# Nanobody edits against a Bacillaceae group-specific protein

Target, a group-specific protein from Bacillaceae: MKIYVFTITNGITGVVNGVVFVEHEWEVTCRLADYYSSTEDELIADGGLTYREIDNLEQLRDLSNNTDVIAFM

Starting nanobody (VHH): QWQLVESGGGLVQAGGSLRLSCTASGFDVSKYPMGWYRQTAGNEREWVAFIDYDGKLSYADSVKGRFTISRDNAKNTVYLQMNSLKPEDTAVYYCAAHIITSNGGERTVSIYWGQGTPVTVSS

Structure prediction before any mutation:
Amino acid sequence: MKIYVFTITNGITGVVNGVVFVEHEWEVTCRLADYYSSTEDELIADGGLTYREIDNLEQLRDLSNNTDVIAFM
Amino acid sequence: QWQLVESGGGLVQAGGSLRLSCTASGFDVSKYPMGWYRQTAGNEREWVAFIDYDGKLSYADSVKGRFTISRDNAKNTVYLQMNSLKPEDTAVYYCAAHIITSNGGERTVSIYWGQGTPVTVSS
């Protein structure tokens, strides 16, 4: 299982920050598109989706109500 | 210079099977996450299945147990075996490659699309 911190900057939901748990990196875009009821093209347009891998949740000290935490099993 | 060419689409009765092929040129399919997507009339493209360079697989819930993605590196080709087809599987099927770029650990994605192959499943 891998952990990615992501930011979405587009017109779908405004600016969204979140954490997604996936088995493989290629799942990030397709799983997030499904979660936000969007398409991968809309999500990635103009660099609207960025993400980086983290080792564990302790690297995230400021989880807030505005941070989406998403797991796919 | 890159090219993805899909083939194998057509008309099939519900419950039937089709095998789609996607042959690449200009790059090696074993070096990128490769996937199949589909698009129904009036809707946006949705992902169906992925295979990565290690051969690990992922499927959309709607096709699990019915569709199988595979790869033949010698032919530079990715396949989608579609079994137990339903009328709702009617769509144009696209092959795609994910291009993941990393800059200082921050990742972005681009998708390279094929031209599509139409599949019609009659009731």

The target site combined helical residues, including Glu25, Trp26, Thr29, Glu40, Asp41 and Ile44, with a strand carrying Thr50 and Tyr51. The binder's CDR1 and CDR2 gathered around Trp26, its CDR3 ran along the strand, and its framework reached Glu40 and Asp41. Numbering is sequential along each chain and follows no antibody scheme.

All structures and outcomes here were computed, and none was measured in an experiment.

## Round 1: R107L and I111L

In CDR3, Arg107 formed a salt bridge with target Glu25 and lay against Tyr51, sharing a backbone hydrogen bond with it. Binder Ile111 rested on target Glu40 and Ile44. With leucine at both positions, predicted affinity was far lower than for the starting design, the first baseline. No reliable binding pose emerged. Losing the salt bridge was a plausible cause, although the edits were not separated.

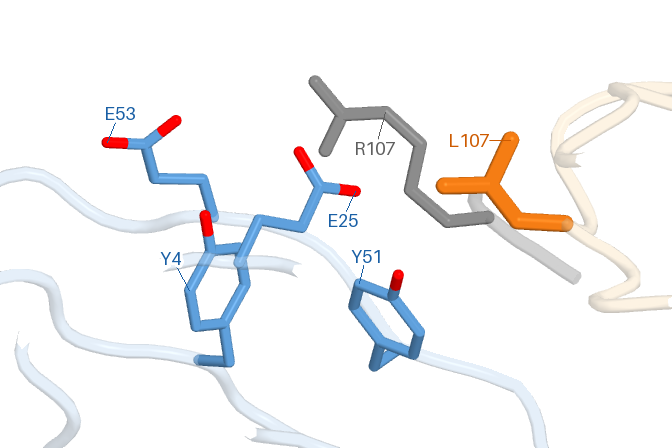
R107L overlaid on the baseline pose, with the old side chain gray, the new one orange, and target Tyr4, Glu25, Tyr51 and Glu53 blue. Throughout, dashed lines are the polar contacts of just the one model drawn; the discussion ignores those that don't recur across predictions.

## Round 2: D52T and G105E

Asp52 in CDR2 sat against target Trp26, while Gly105 in CDR3 grazed target Tyr51 and Arg52. The pair of edits lowered predicted affinity sharply. The binder could not be placed with confidence, so contacts gave no clue to which edit mattered.

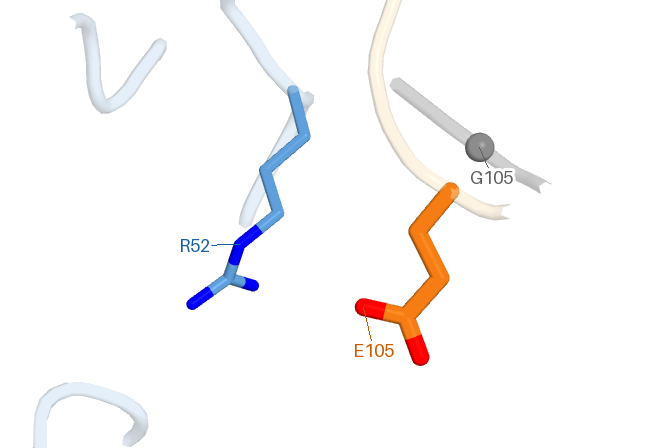
G105E beside target Arg52.

## Round 3: Y59F and G105A

Both binder residues were peripheral: Tyr59 in CDR2 brushed target Arg31, and Gly105 skimmed target Tyr51 and Arg52. Predicted affinity was essentially unchanged, and the baseline stayed. Phe59 made no consistent contact and Ala105 kept the same faint ones, suggesting that neither the lost hydroxyl nor the added methyl mattered much.

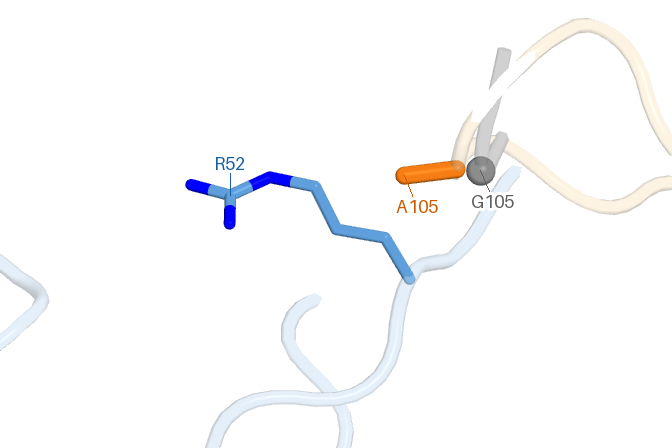
G105A near target Arg52.

## Round 4: R107E

This edit reversed the charge of binder Arg107, the partner of target Glu25 and Tyr51. Predicted affinity fell far below the baseline, and the pose became uncertain. Glutamate probably replaced attraction to Glu25 with repulsion, in a patch that also held target Glu53.

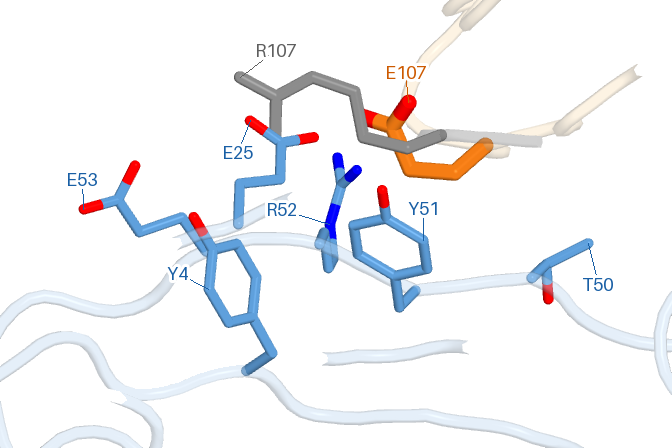
R107E superimposed on the baseline pose, among target Tyr4, Glu25, Tyr51 and Glu53.

## Round 5: D52V

Valine replaced the binder's Asp52, which lay against target Trp26. The result was a much lower predicted affinity, with no dependable pose. A hydrophobic group can suit an indole ring, but here the aspartate's polarity or shape apparently counted for more.

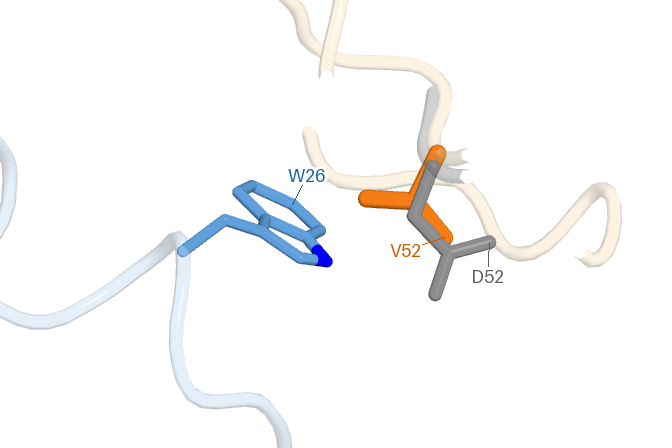
D52V next to target Trp26.

## Round 6: I100R and G104S

In CDR3, Ile100 leaned on target Glu25 and Gly104 just reached target Arg52. Predicted affinity came out lower. Yet Arg100 kept the Glu25 contact and added a salt bridge to it, and binder Arg107 also settled against Glu25. Ser104 had no stable contact. These contacts did not explain the loss, but they showed that a new salt bridge need not improve a design.

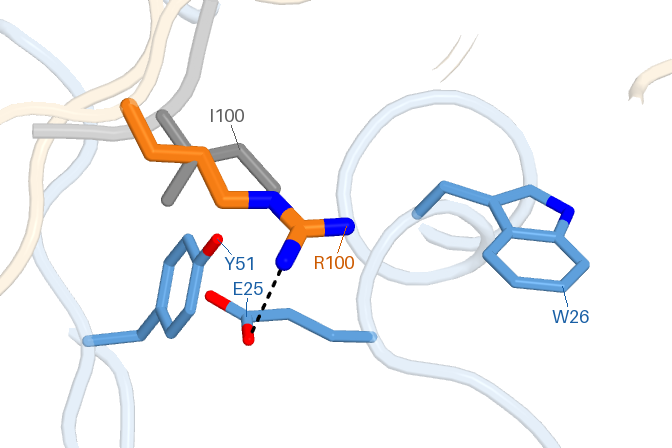
I100R with target Glu25, Trp26 and Tyr51.

## Round 7: D52F

An aromatic ring took the place of binder Asp52, beside target Trp26. Predicted affinity was far lower, and the model found no convincing placement. The ring may have been too bulky or too nonpolar for a spot where binder Pro33 and Phe50 already flanked the tryptophan.

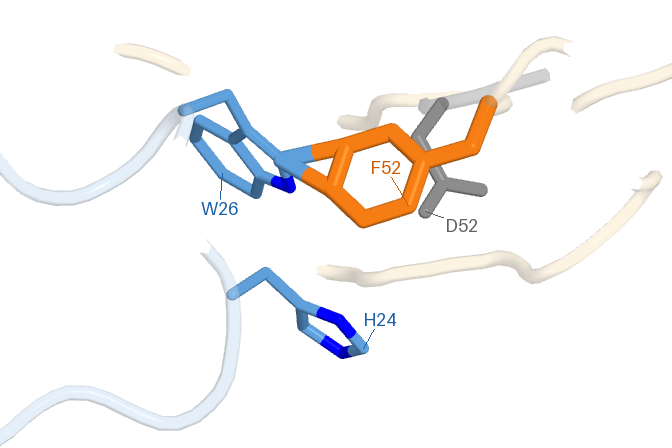
D52F near target His24 and Trp26.

## Round 8: D52W and I111L

Binder Asp52, touching target Trp26, became tryptophan, and binder Ile111, touching target Glu40 and Ile44, became leucine. Together they gave a much lower predicted affinity and no trustworthy pose. Given the phenylalanine result, Trp52 could have sufficed to cause this, leaving the effect of Leu111 unknown.

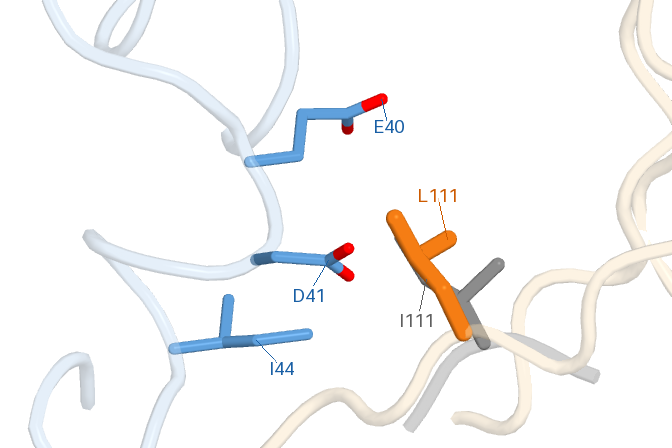
I111L beside target Glu40, Asp41 and Ile44.

## Round 9: D52Q

Glutamine put a longer, neutral, polar side chain where binder Asp52 met target Trp26. Predicted affinity was lower than the baseline's. Gln52 still touched Trp26 and binder Arg107 gained packing against target Glu25, but binder Phe50 lost target Cys30. Polarity may have helped preserve the pose, while the extra length disturbed its neighbors.

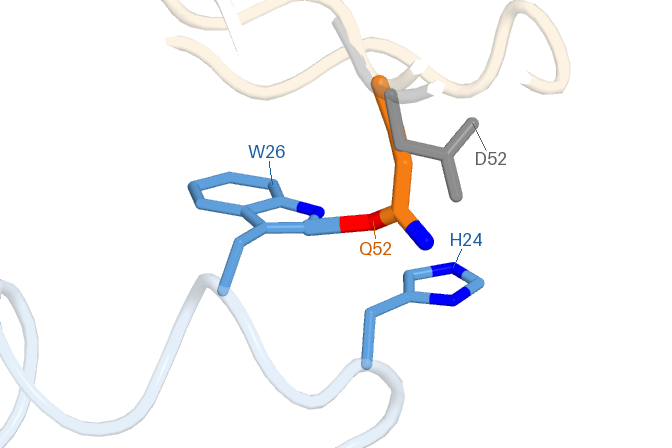
D52Q with target His24 and Trp26.

## Round 10: D52I

Binder Asp52, on target Trp26, was changed to isoleucine. Predicted affinity dropped steeply, and the binding mode was unresolved. Like valine and threonine, isoleucine branches close to the backbone, a shape that this position seemed to tolerate poorly.

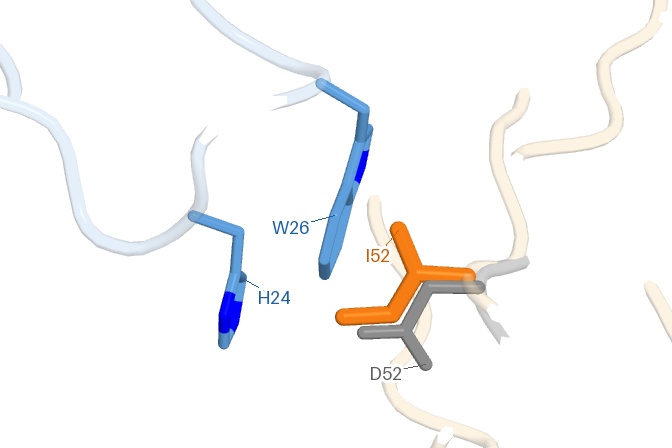
D52I laid over the baseline pose, near target His24 and Trp26.

## Round 11: G104E and E106I

In CDR3, Gly104 lightly touched target Arg52, while Glu106 lay against target Thr50 and hydrogen-bonded to it. Predicted affinity was higher with these edits, and both entered the baseline.

Ile106 kept the packing on Thr50 without the hydrogen bond, and Glu104 made no lasting contact. Elsewhere, binder Trp47 and His98 gained contact with target Trp26, and binder Glu44 no longer sat near the like-charged target Glu42. Binder Trp47 and Phe50 lost their contacts with target Arg31 and Cys30, respectively. Isoleucine favors extended backbones and may have suited the target strand, but neither edit could be credited alone.

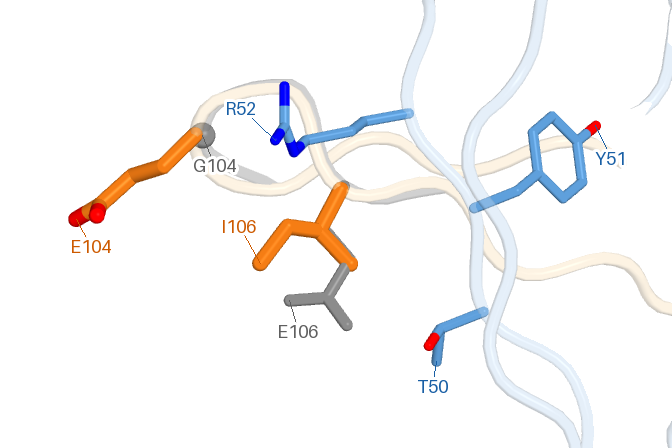
E106I and G104E alongside target Thr50, Tyr51 and Arg52.

## Round 12: K56D

Lys56 in CDR2, which rested against target His24, became aspartate. This raised predicted affinity, and the edit was carried forward. Asp56 formed a hydrogen bond with His24. A short carboxylate was probably a better partner for the imidazole, which can donate a hydrogen bond, than a long, positive lysine.

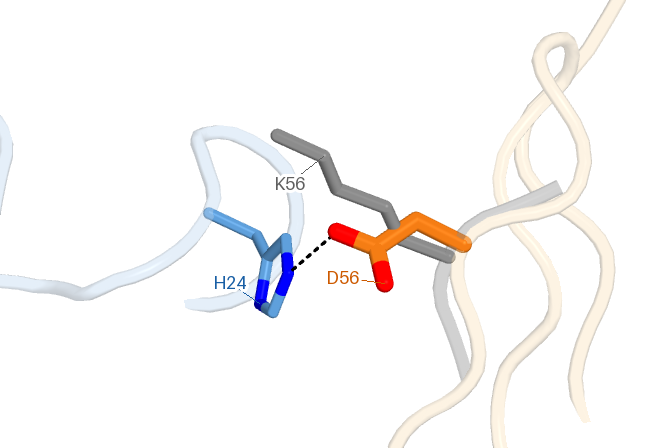
D56 from the K56D edit, beside target His24.

## Round 13: P33F and I100V

Pro33 in CDR1 contacted target Trp26, and Ile100 in CDR3 contacted target Glu25. The variant had lower predicted affinity than the baseline. Phe33 reached both Glu25 and Trp26, but the shorter Val100 only grazed Glu25 and Tyr51, and binder His98 lost its contact with Trp26. The larger ring apparently did not make up for packing lost nearby.

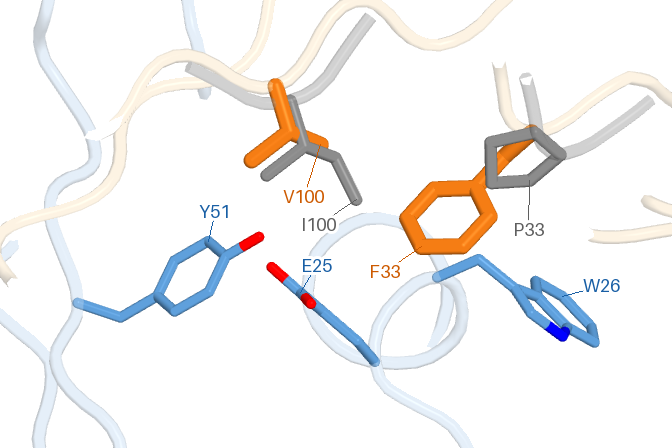
P33F and I100V with target Glu25, Trp26 and Tyr51.

## Round 14: I106L and T108G

Binder Ile106 lay on target Thr50, and binder Thr108 brushed target Leu49 and Thr50. A far lower predicted affinity followed, with no well-defined pose. Both edits removed beta-branched residues flanking Arg107, which may have loosened the stretch of CDR3 that paired with the target strand.

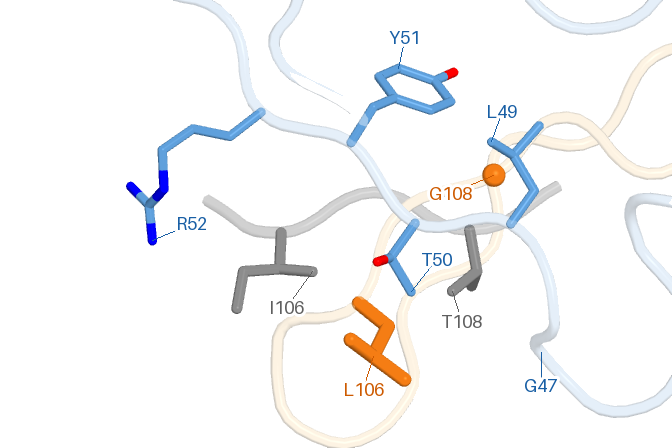
I106L and T108G overlaid on the baseline pose, along target Leu49, Thr50, Tyr51 and Arg52.

## Round 15: R107G and S110Y

Binder Arg107 held target Glu25 and Tyr51, whereas Ser110, also in CDR3, scarcely reached target Ile44. Predicted affinity was much lower, and the complex could not be modelled reliably. Glycine's flexibility and lack of a side chain were likely causes, though the bulky Tyr110 may have contributed.

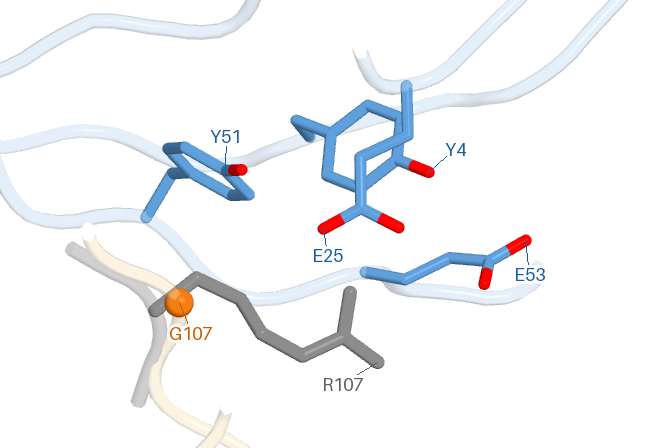
R107G among target Tyr4, Glu25, Tyr51 and Glu53.

## Round 16: H98K and S110T

In CDR3, His98 sat against target Trp26 and Ser110 was in marginal contact with target Ile44. Predicted affinity rose, and this variant became the baseline.

Lys98 kept the packing on Trp26, hydrogen-bonded to that residue's backbone and to target Thr29, and formed a salt bridge with target Glu40. Thr110 remained marginal. The contacts pointed to lysine, whose long chain can lie on a ring while its amine reaches polar partners, but that edit was not tested alone.

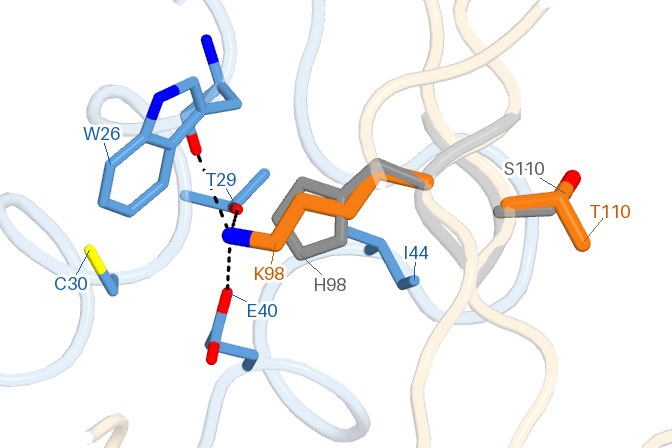
H98K and S110T with target Trp26, Thr29, Glu40 and Ile44.

## Round 17: F50H and R107Y

Phe50 in CDR2 pressed on target Trp26, and binder Arg107 joined target Glu25 and Tyr51. These edits left predicted affinity far lower. His50 still met Trp26, while Tyr107 kept the packing and backbone bond with Tyr51 and reached target Tyr4. However, the Glu25 salt bridge was gone, and binder Lys98 lost its packing on Trp26. The missing positive charge would fit every variant at position 107, although the more polar His50 may also have hurt.

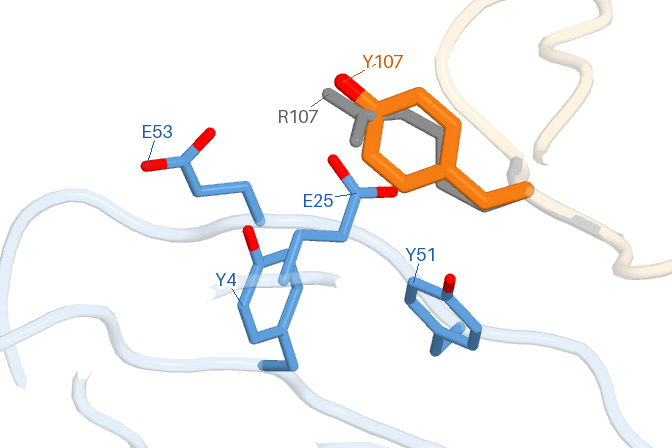
R107Y near target Tyr4, Glu25, Tyr51 and Glu53.

## Final design: K56D, H98K, G104E, E106I and S110T

The best design was the baseline from round 16, with far higher predicted affinity than the start.

Final sequence: QWQLVESGGGLVQAGGSLRLSCTASGFDVSKYPMGWYRQTAGNEREWVAFIDYDGDLSYADSVKGRFTISRDNAKNTVYLQMNSLKPEDTAVYYCAAKIITSNEGIRTVTIYWGQGTPVTVSS

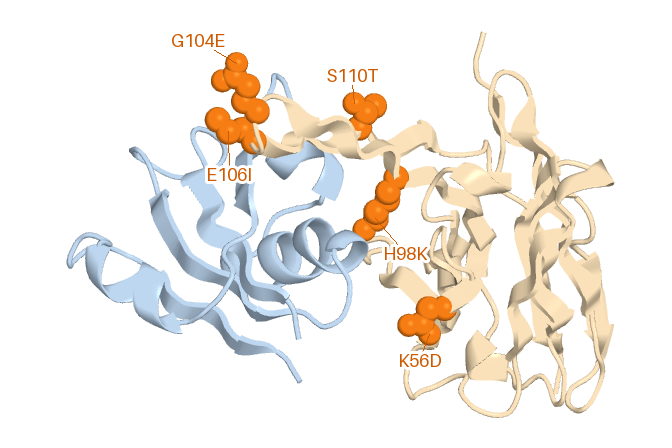
The final complex, with the target pale blue, the binder pale orange and side chains that differ from the start as orange spheres.

## What this target wants from a binder

The predictions favored positive side chains at particular places facing the target's acids: binder Arg107 for Glu25 and Lys98 for Glu40. Around target Trp26, they favored keeping binder Pro33, Trp47 and Phe50, with Asp56 hydrogen-bonding to nearby target His24. In CDR3, branched hydrophobic Ile100, Ile106, Val109 and Ile111 supplied packing, while the backbone at 107 paired with target Tyr51. Framework Tyr37 and Trp113 hydrogen-bonded to target Glu40 and Asp41 but were never varied.

The predictions disfavored every variant that replaced binder Arg107 or Asp52, even though Asp52 was not a main contact in the final model. Aromatic and beta-branched residues at 52 fared worst. Paired edits also argued, less directly, against replacing Ile100 or making the stretch around 107 more flexible.